Engineer: The target is a bacterial protein containing a resolvase/invertase-type recombinase catalytic domain. Its site is mostly helical, with a few loop residues, and faces a 63-residue minibinder.

Target sequence: MLHKKLRLIGYVRSGGTSLNVEEQKQKIAEYCTEHDHKLVRYSAVDEGMPGLGLHDSLEALKDYDGIIAIDLNRYVKHHEDRLVDLRPLIQKILHEKKVLIAIDEQFETQTAQGQHTALDLLQEWSDRESTIMPPIHEHTDTSNY

Starting binder: DDDEEAEELFWILFHLSEFQSFIEDLEENPDDDNELSERLLRIYRRDAKSYRYYYEEYARRRR

Modelled complex:
Amino acid sequence: MLHKKLRLIGYVRSGGTSLNVEEQKQKIAEYCTEHDHKLVRYSAVDEGMPGLGLHDSLEALKDYDGIIAIDLNRYVKHHEDRLVDLRPLIQKILHEKKVLIAIDEQFETQTAQGQHTALDLLQEWSDRESTIMPPIHEHTDTSNY
Amino acid sequence: DDDEEAEELFWILFHLSEFQSFIEDLEENPDDDNELSERLLRIYRRDAKSYRYYYEEYARRRR
């Protein structure tokens, strides 16, 4: 059994949930205790929409193992199409070999199973982009630029 | 009007460059026994093809 203690930053954003800021913090802390992770600190709280708190947290990932929030919607600005925000976030997390956790969805990229679930979202974005483009895109598959 | 097209072109080229960099990194530093890397490569290669196609359509219309 792989037992890795992660050093996490807790991301908190008000609005779009029934949990106020303190309830979000407590839920994050309880998750970290339950899974034997170290909650190093919370972000500056973003009000209503992702902003400087998220930006600061993502820059801090070079010094931590990952980022945790109560749900994936904490990271979303474009509520009509959340993949606009989640795609670049998931790409950054996976490419930098960091961990993203969203408690309510049981979304986590620590395990191979969770990483494949995250790739399902990247696949969904890719599927949509290929559908929007005309079907002649195979004509350009030999291009390297 | 022209500013919106220039901004769109910038984002197309930015994404294309980003996906090419990810592809190169994965090909040069393959992880051992990593189904994740193989799946990610397939996704990025398709994304790069899509954005390359869009760039070429943009260039064709510009002329």

Analyst: The structures and binding effects discussed here may be plausible, but all are computed rather than measured.

Engineer: The first trial puts Y51→I and R52→Y into the binder's second helix. Is this variant an improvement over the starting design?

Analyst: No, it's predicted to be a large step backward. Binder Y51 only grazes target W125 and E129, and R52 has no lasting contact, yet the variant has no reliable placement. Such sparse contacts don't explain the loss.

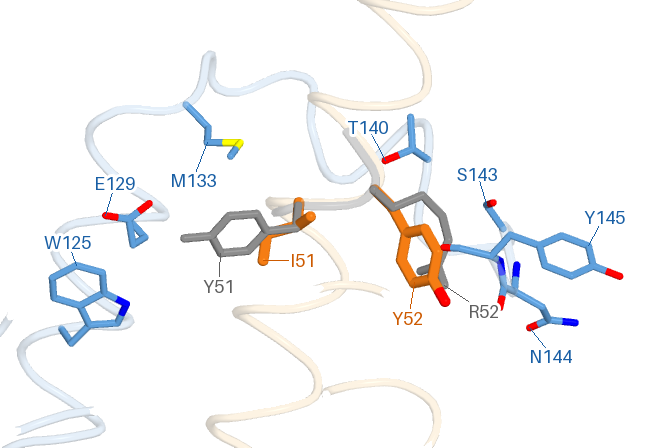
Y51→I and R52→Y are laid onto the earlier pose near target W125, E129 and M133, with old side chains gray, new ones orange and target residues blue. These views use one predicted model apiece and draw its polar contacts as dashes; the text follows the consensus of the predictions, so the two can differ.

Engineer: Would swapping the running best for the D31→N, Y44→F and R46→F variant improve our hit?

Analyst: No, it's a severe predicted setback. Originally, binder loop residue D31 pairs with target K97, Y44 rests against target Q91, and R46 bonds to target S126 and D127. Removing two salt bridges may be why the variant finds no convincing position.

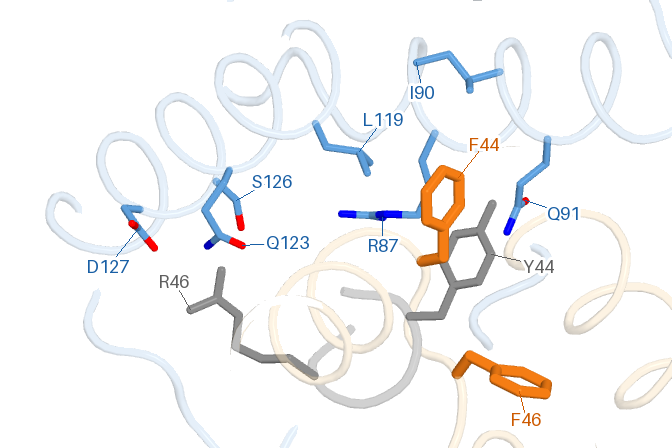
Y44→F and R46→F appear with target Q91, S126 and D127.

Engineer: Are F19→Q and R52→S a gain-of-affinity pair?

Analyst: No, predicted affinity falls sharply. Binder F19, in the first helix, just brushes target R87 and Q91, and R52 has no steady partner. The binding mode becomes uncertain, for reasons these contacts don't reveal.

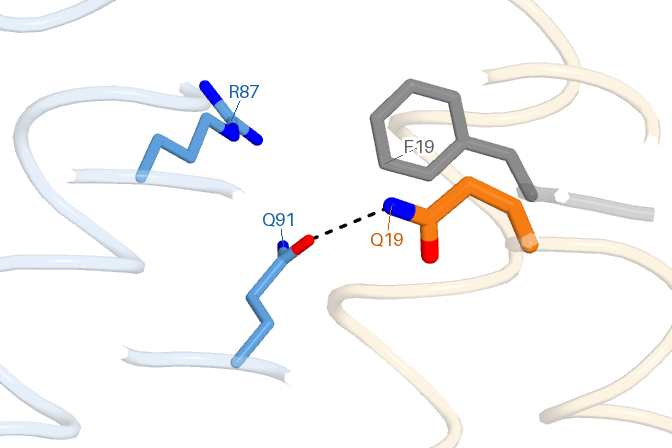
F19→Q is shown beside target R87 and Q91.

Engineer: Is the L36→K and Y53→L variant an improvement over the running best?

Analyst: No, it's a modelled step backward. Along the binder's second helix, L36 lies against target Q115 and L119, and Y53 against target M133, P134 and I136. The variant can't be placed confidently. A charge beside target L119 or the loss of the aromatic ring could be responsible.

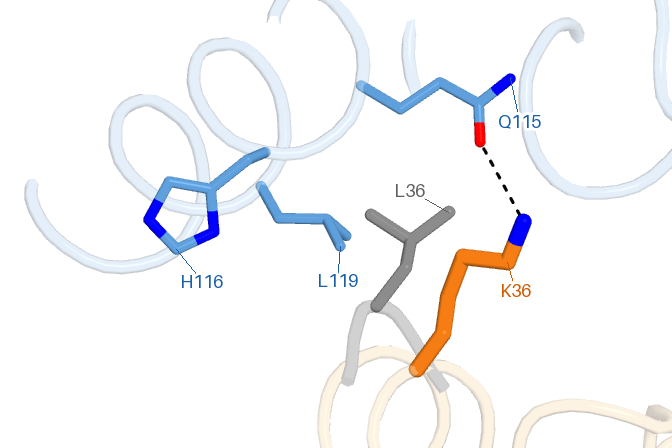
L36→K is shown with target Q115, H116 and L119.

Engineer: Would adopting F19→L, L36→N and I43→E improve our hit?

Analyst: No, a major setback is expected, and no dependable bound arrangement emerges. Besides trimming binder F19, this puts polar groups where L36 meets target L119 and I43 meets target L122 and Q123. Burying them against leucines is probably costly, though no mutation is isolated. The starting design remains the running best.

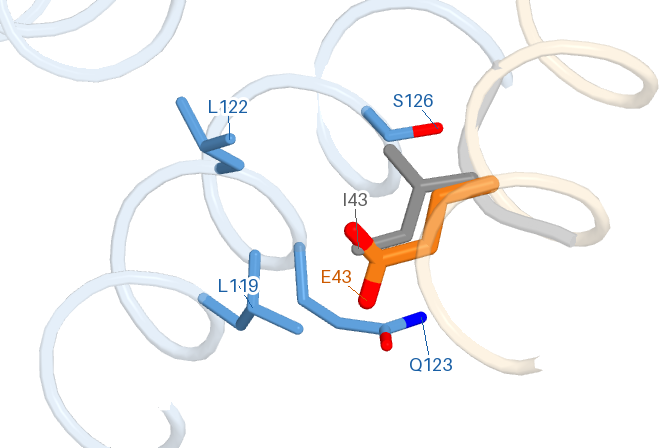
I43→E is laid onto the earlier pose beside target L119, L122 and Q123.

Engineer: Do S50→I and Y54→K bring a gain in affinity?

Analyst: Yes, predicted affinity improves. Both original residues, in the binder's second helix, touch only target M133. Now I50 spans target E129, S130 and M133, while K54 forms a salt bridge with target E129 and leans on I132. Broader packing and a matched charge may both help. Both mutations carry forward.

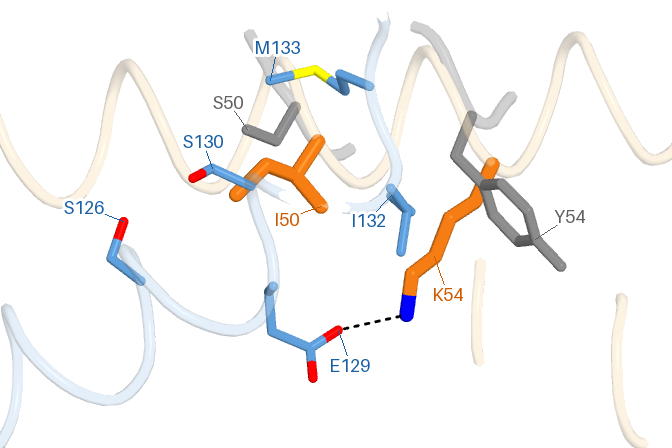
S50→I and Y54→K appear with target E129, S130, I132 and M133.

Engineer: Is the F22→W and R46→Q variant an improvement over that running best?

Analyst: No, it's predicted to be a step backward. Binder W22, in the first helix, keeps the contact with target H95 and adds Q91. Binder Q46 hydrogen-bonds to target Q123, D127, S130 and the S126 backbone, but lacks arginine's salt bridge to D127. Neutral bonds may not replace that pairing, although the bulky tryptophan could also hurt.

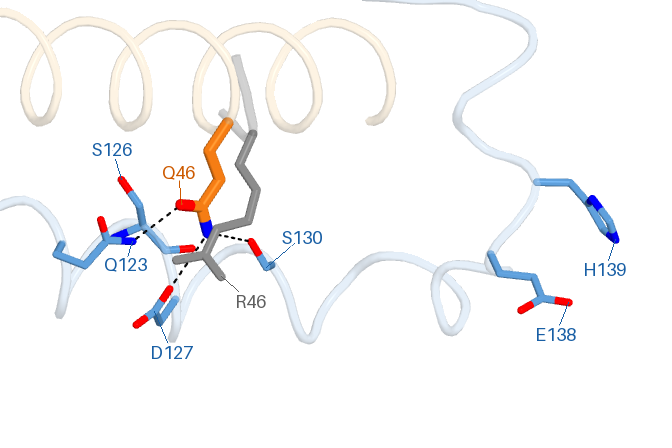
R46→Q is shown with target Q123, S126, D127 and S130.

Engineer: Would switching to the L26→A variant improve our hit?

Analyst: No, it's a computed setback. Binder L26, in the first helix, rests on target H95. Alanine loses that contact, presumably because it is too short to reach the ring.

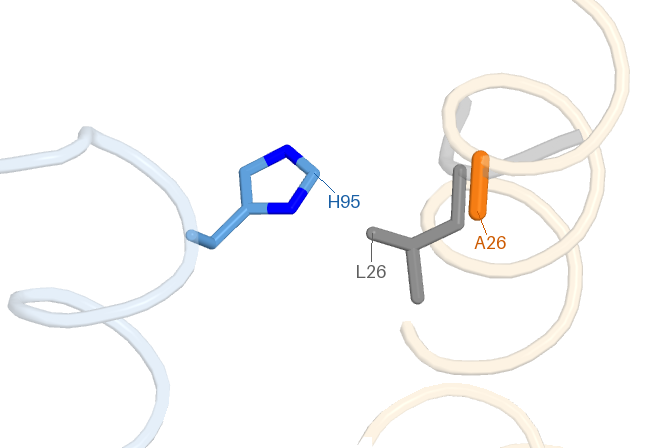
L26→A is shown beside target H95.

Engineer: Is I43→H a gain-of-affinity mutation?

Analyst: No, it greatly reduces predicted affinity. Histidine still touches target L122 and gains a hydrogen bond to Q91, but gives up Q123, while binder R46 loses its bond to target S126. This spot seems to suit an aliphatic side chain, which also fits the earlier trial containing I43→E.

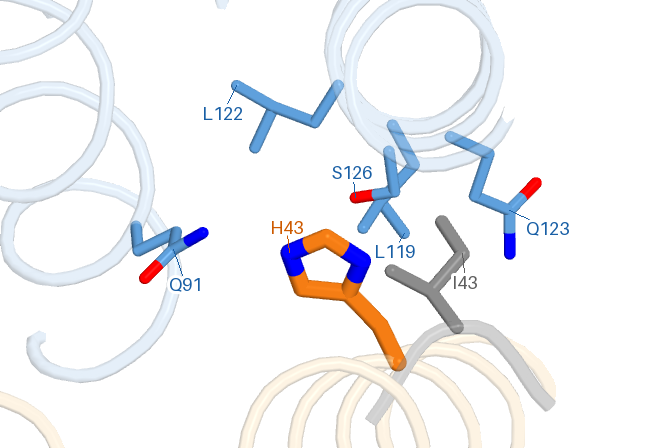
I43→H appears among target Q91, L119, L122 and Q123.

Engineer: Is the R46→G and Y53→W variant an improvement over the running best?

Analyst: No, it's modelled as a big step backward. Glycine abandons arginine's contacts with target S126, D127 and S130, and may loosen the helix. Binder W53 keeps target M133 and P134 but loses I132. The missing arginine is a likely cause, but the two effects can't be separated.

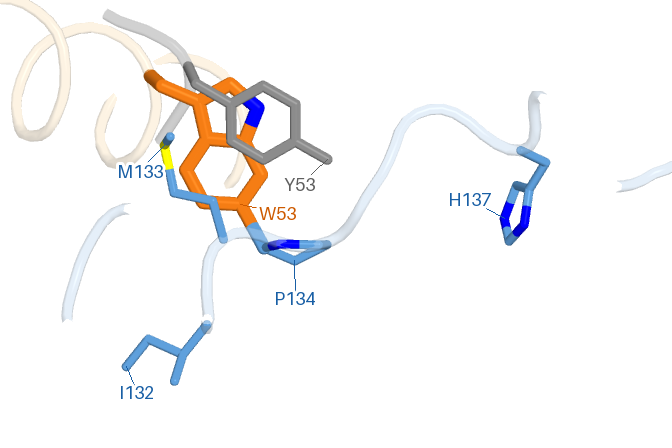
Y53→W is shown with target I132, M133 and P134.

Engineer: Would taking D31→I, R39→F and R46→I improve our hit?

Analyst: No, the predicted setback is large. These binder residues originally form salt bridges with target K97, D120 and D127, respectively, and R39 also hydrogen-bonds to target H116. Nonpolar replacements can do neither, plausibly explaining why no trustworthy complex appears.

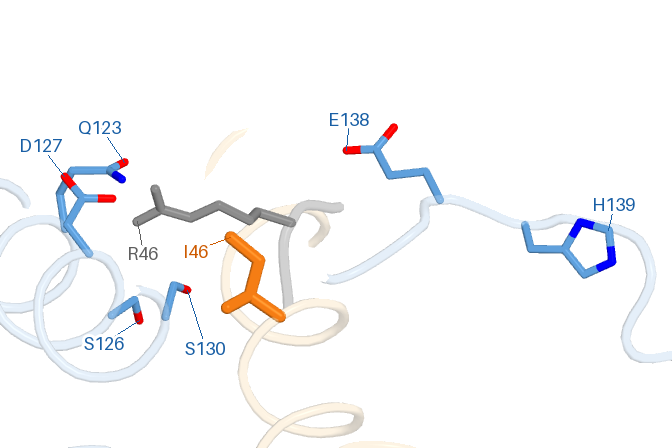
R46→I appears with target Q123, S126, D127 and S130.

Engineer: Do H15→Y, L36→V and Y44→L together raise affinity?

Analyst: Yes, computed affinity improves. Binder H15 hardly reaches target R87, whereas Y15 lies against target W125. Binder V36 retains target Q115, H116 and L119, and L44 keeps target Q91 while releasing H95. Elsewhere, binder E18 gains a salt bridge to target R87, and binder F19 settles against W125. Better coverage of that tryptophan may help, but the credit belongs to the trio, which carries forward.

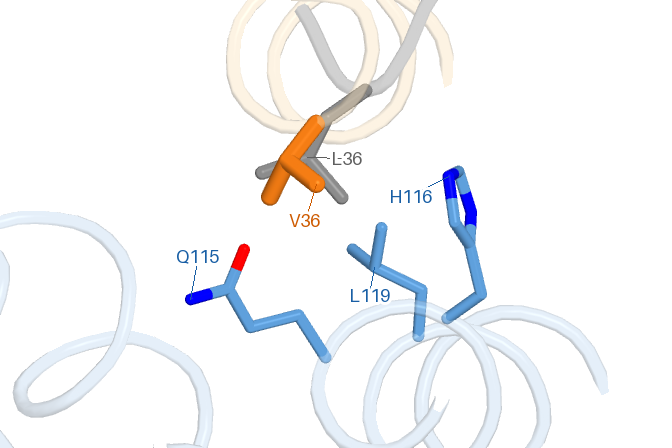
L36→V is shown with target Q115, H116 and L119.

Engineer: Is F19→L alone an improvement over this running best?

Analyst: No, it's predicted to be on par. Phenylalanine contacts target R87, Q91 and W125, while leucine merely skims Q91. Binder E18 also loses its bridge to target R87, and binder S37 its hydrogen bond to target K97. The contacts don't explain why so little changes overall.

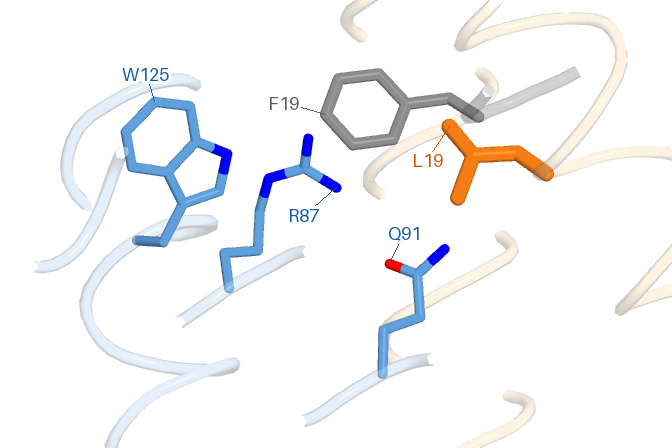
F19→L appears beside target R87, Q91 and W125.

Engineer: Would swapping in F22→S improve our hit?

Analyst: No, it's modelled as a lateral change. The ring's packing against target Q91 and H95 gives way to a serine hydrogen bond with Q91, which may compensate.

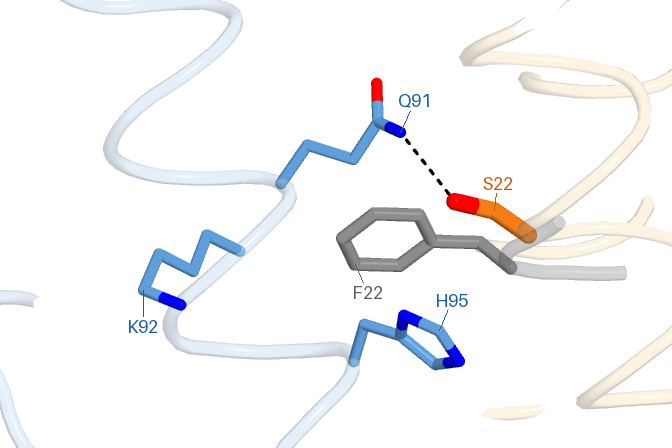
F22→S is shown with target Q91, K92 and H95.

Engineer: Is L44→F a gain-of-affinity mutation?

Analyst: No, it reduces expected affinity. Both side chains touch target Q91, but binder E18, F19 and S37 lose their links to target R87, W125 and K97, respectively. The larger ring may displace its neighbours, though similar losses are tolerated with F19→L, so the explanation is incomplete.

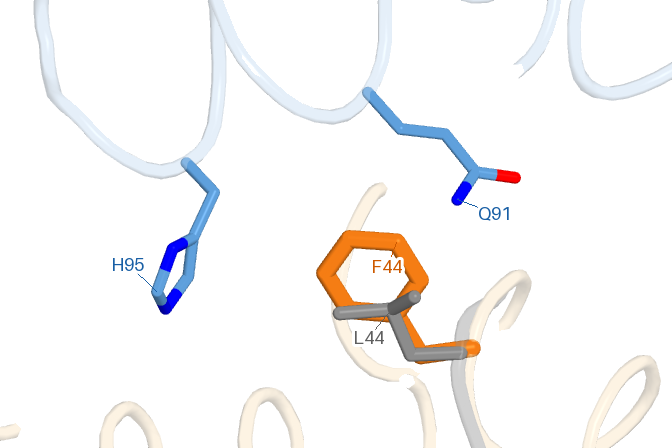
L44→F appears beside target Q91 and H95.

Engineer: Is the F22→L variant an improvement over the running best?

Analyst: Yes, it's a predicted improvement, and it is kept. Leucine preserves the packing against target Q91 and H95, and binder E18 gains a hydrogen bond to Q91. It may leave more room than phenylalanine while supplying packing that serine lacks.

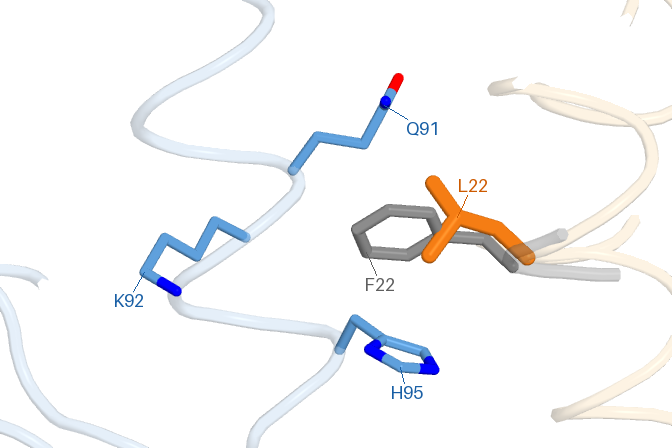
F22→L is shown with target Q91, K92 and H95.

Engineer: Which design is best overall?

Analyst: The one combining H15→Y, F22→L, L36→V, Y44→L, S50→I and Y54→K, which is predicted to bind far better than the start.

Final binder: DDDEEAEELFWILFYLSEFQSLIEDLEENPDDDNEVSERLLRILRRDAKIYRYKYEEYARRRR

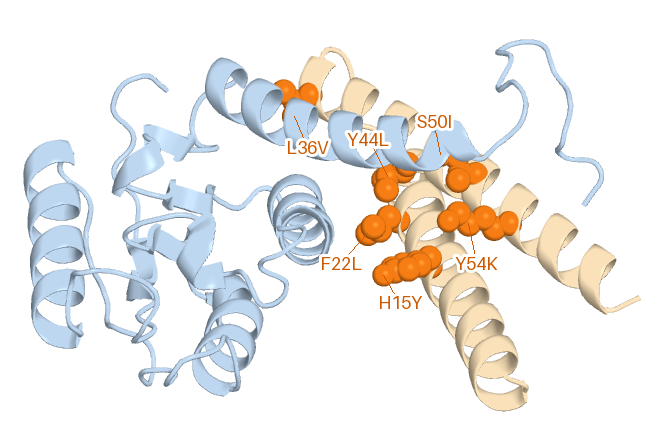
The final complex shows the target in pale blue and the binder in pale orange, with side chains changed from the start as orange spheres.

Engineer: What does this target want from a binder?

Analyst: The predictions favor aliphatic packing flanked by matched charges. Binder V36, L40 and I43 cover the patch around target L119, L22 and L26 cover target H95, and I50 reaches target M133. Single mutations support isoleucine at binder position 43 and leucine at 22, 26 and 44. Binder Y15, F19 and Y51 put aromatic rings around target R87 and W125, though position 19 tolerates leucine.

They also favor keeping binder D31 opposite target K97, and binder R39, R46 and K54 opposite target D120, D127 and E129, although that evidence comes from combined mutations. They argue against stripping those charges, putting polar residues at binder position 43 or possibly 36, shortening 26 to alanine, or enlarging 44 to phenylalanine.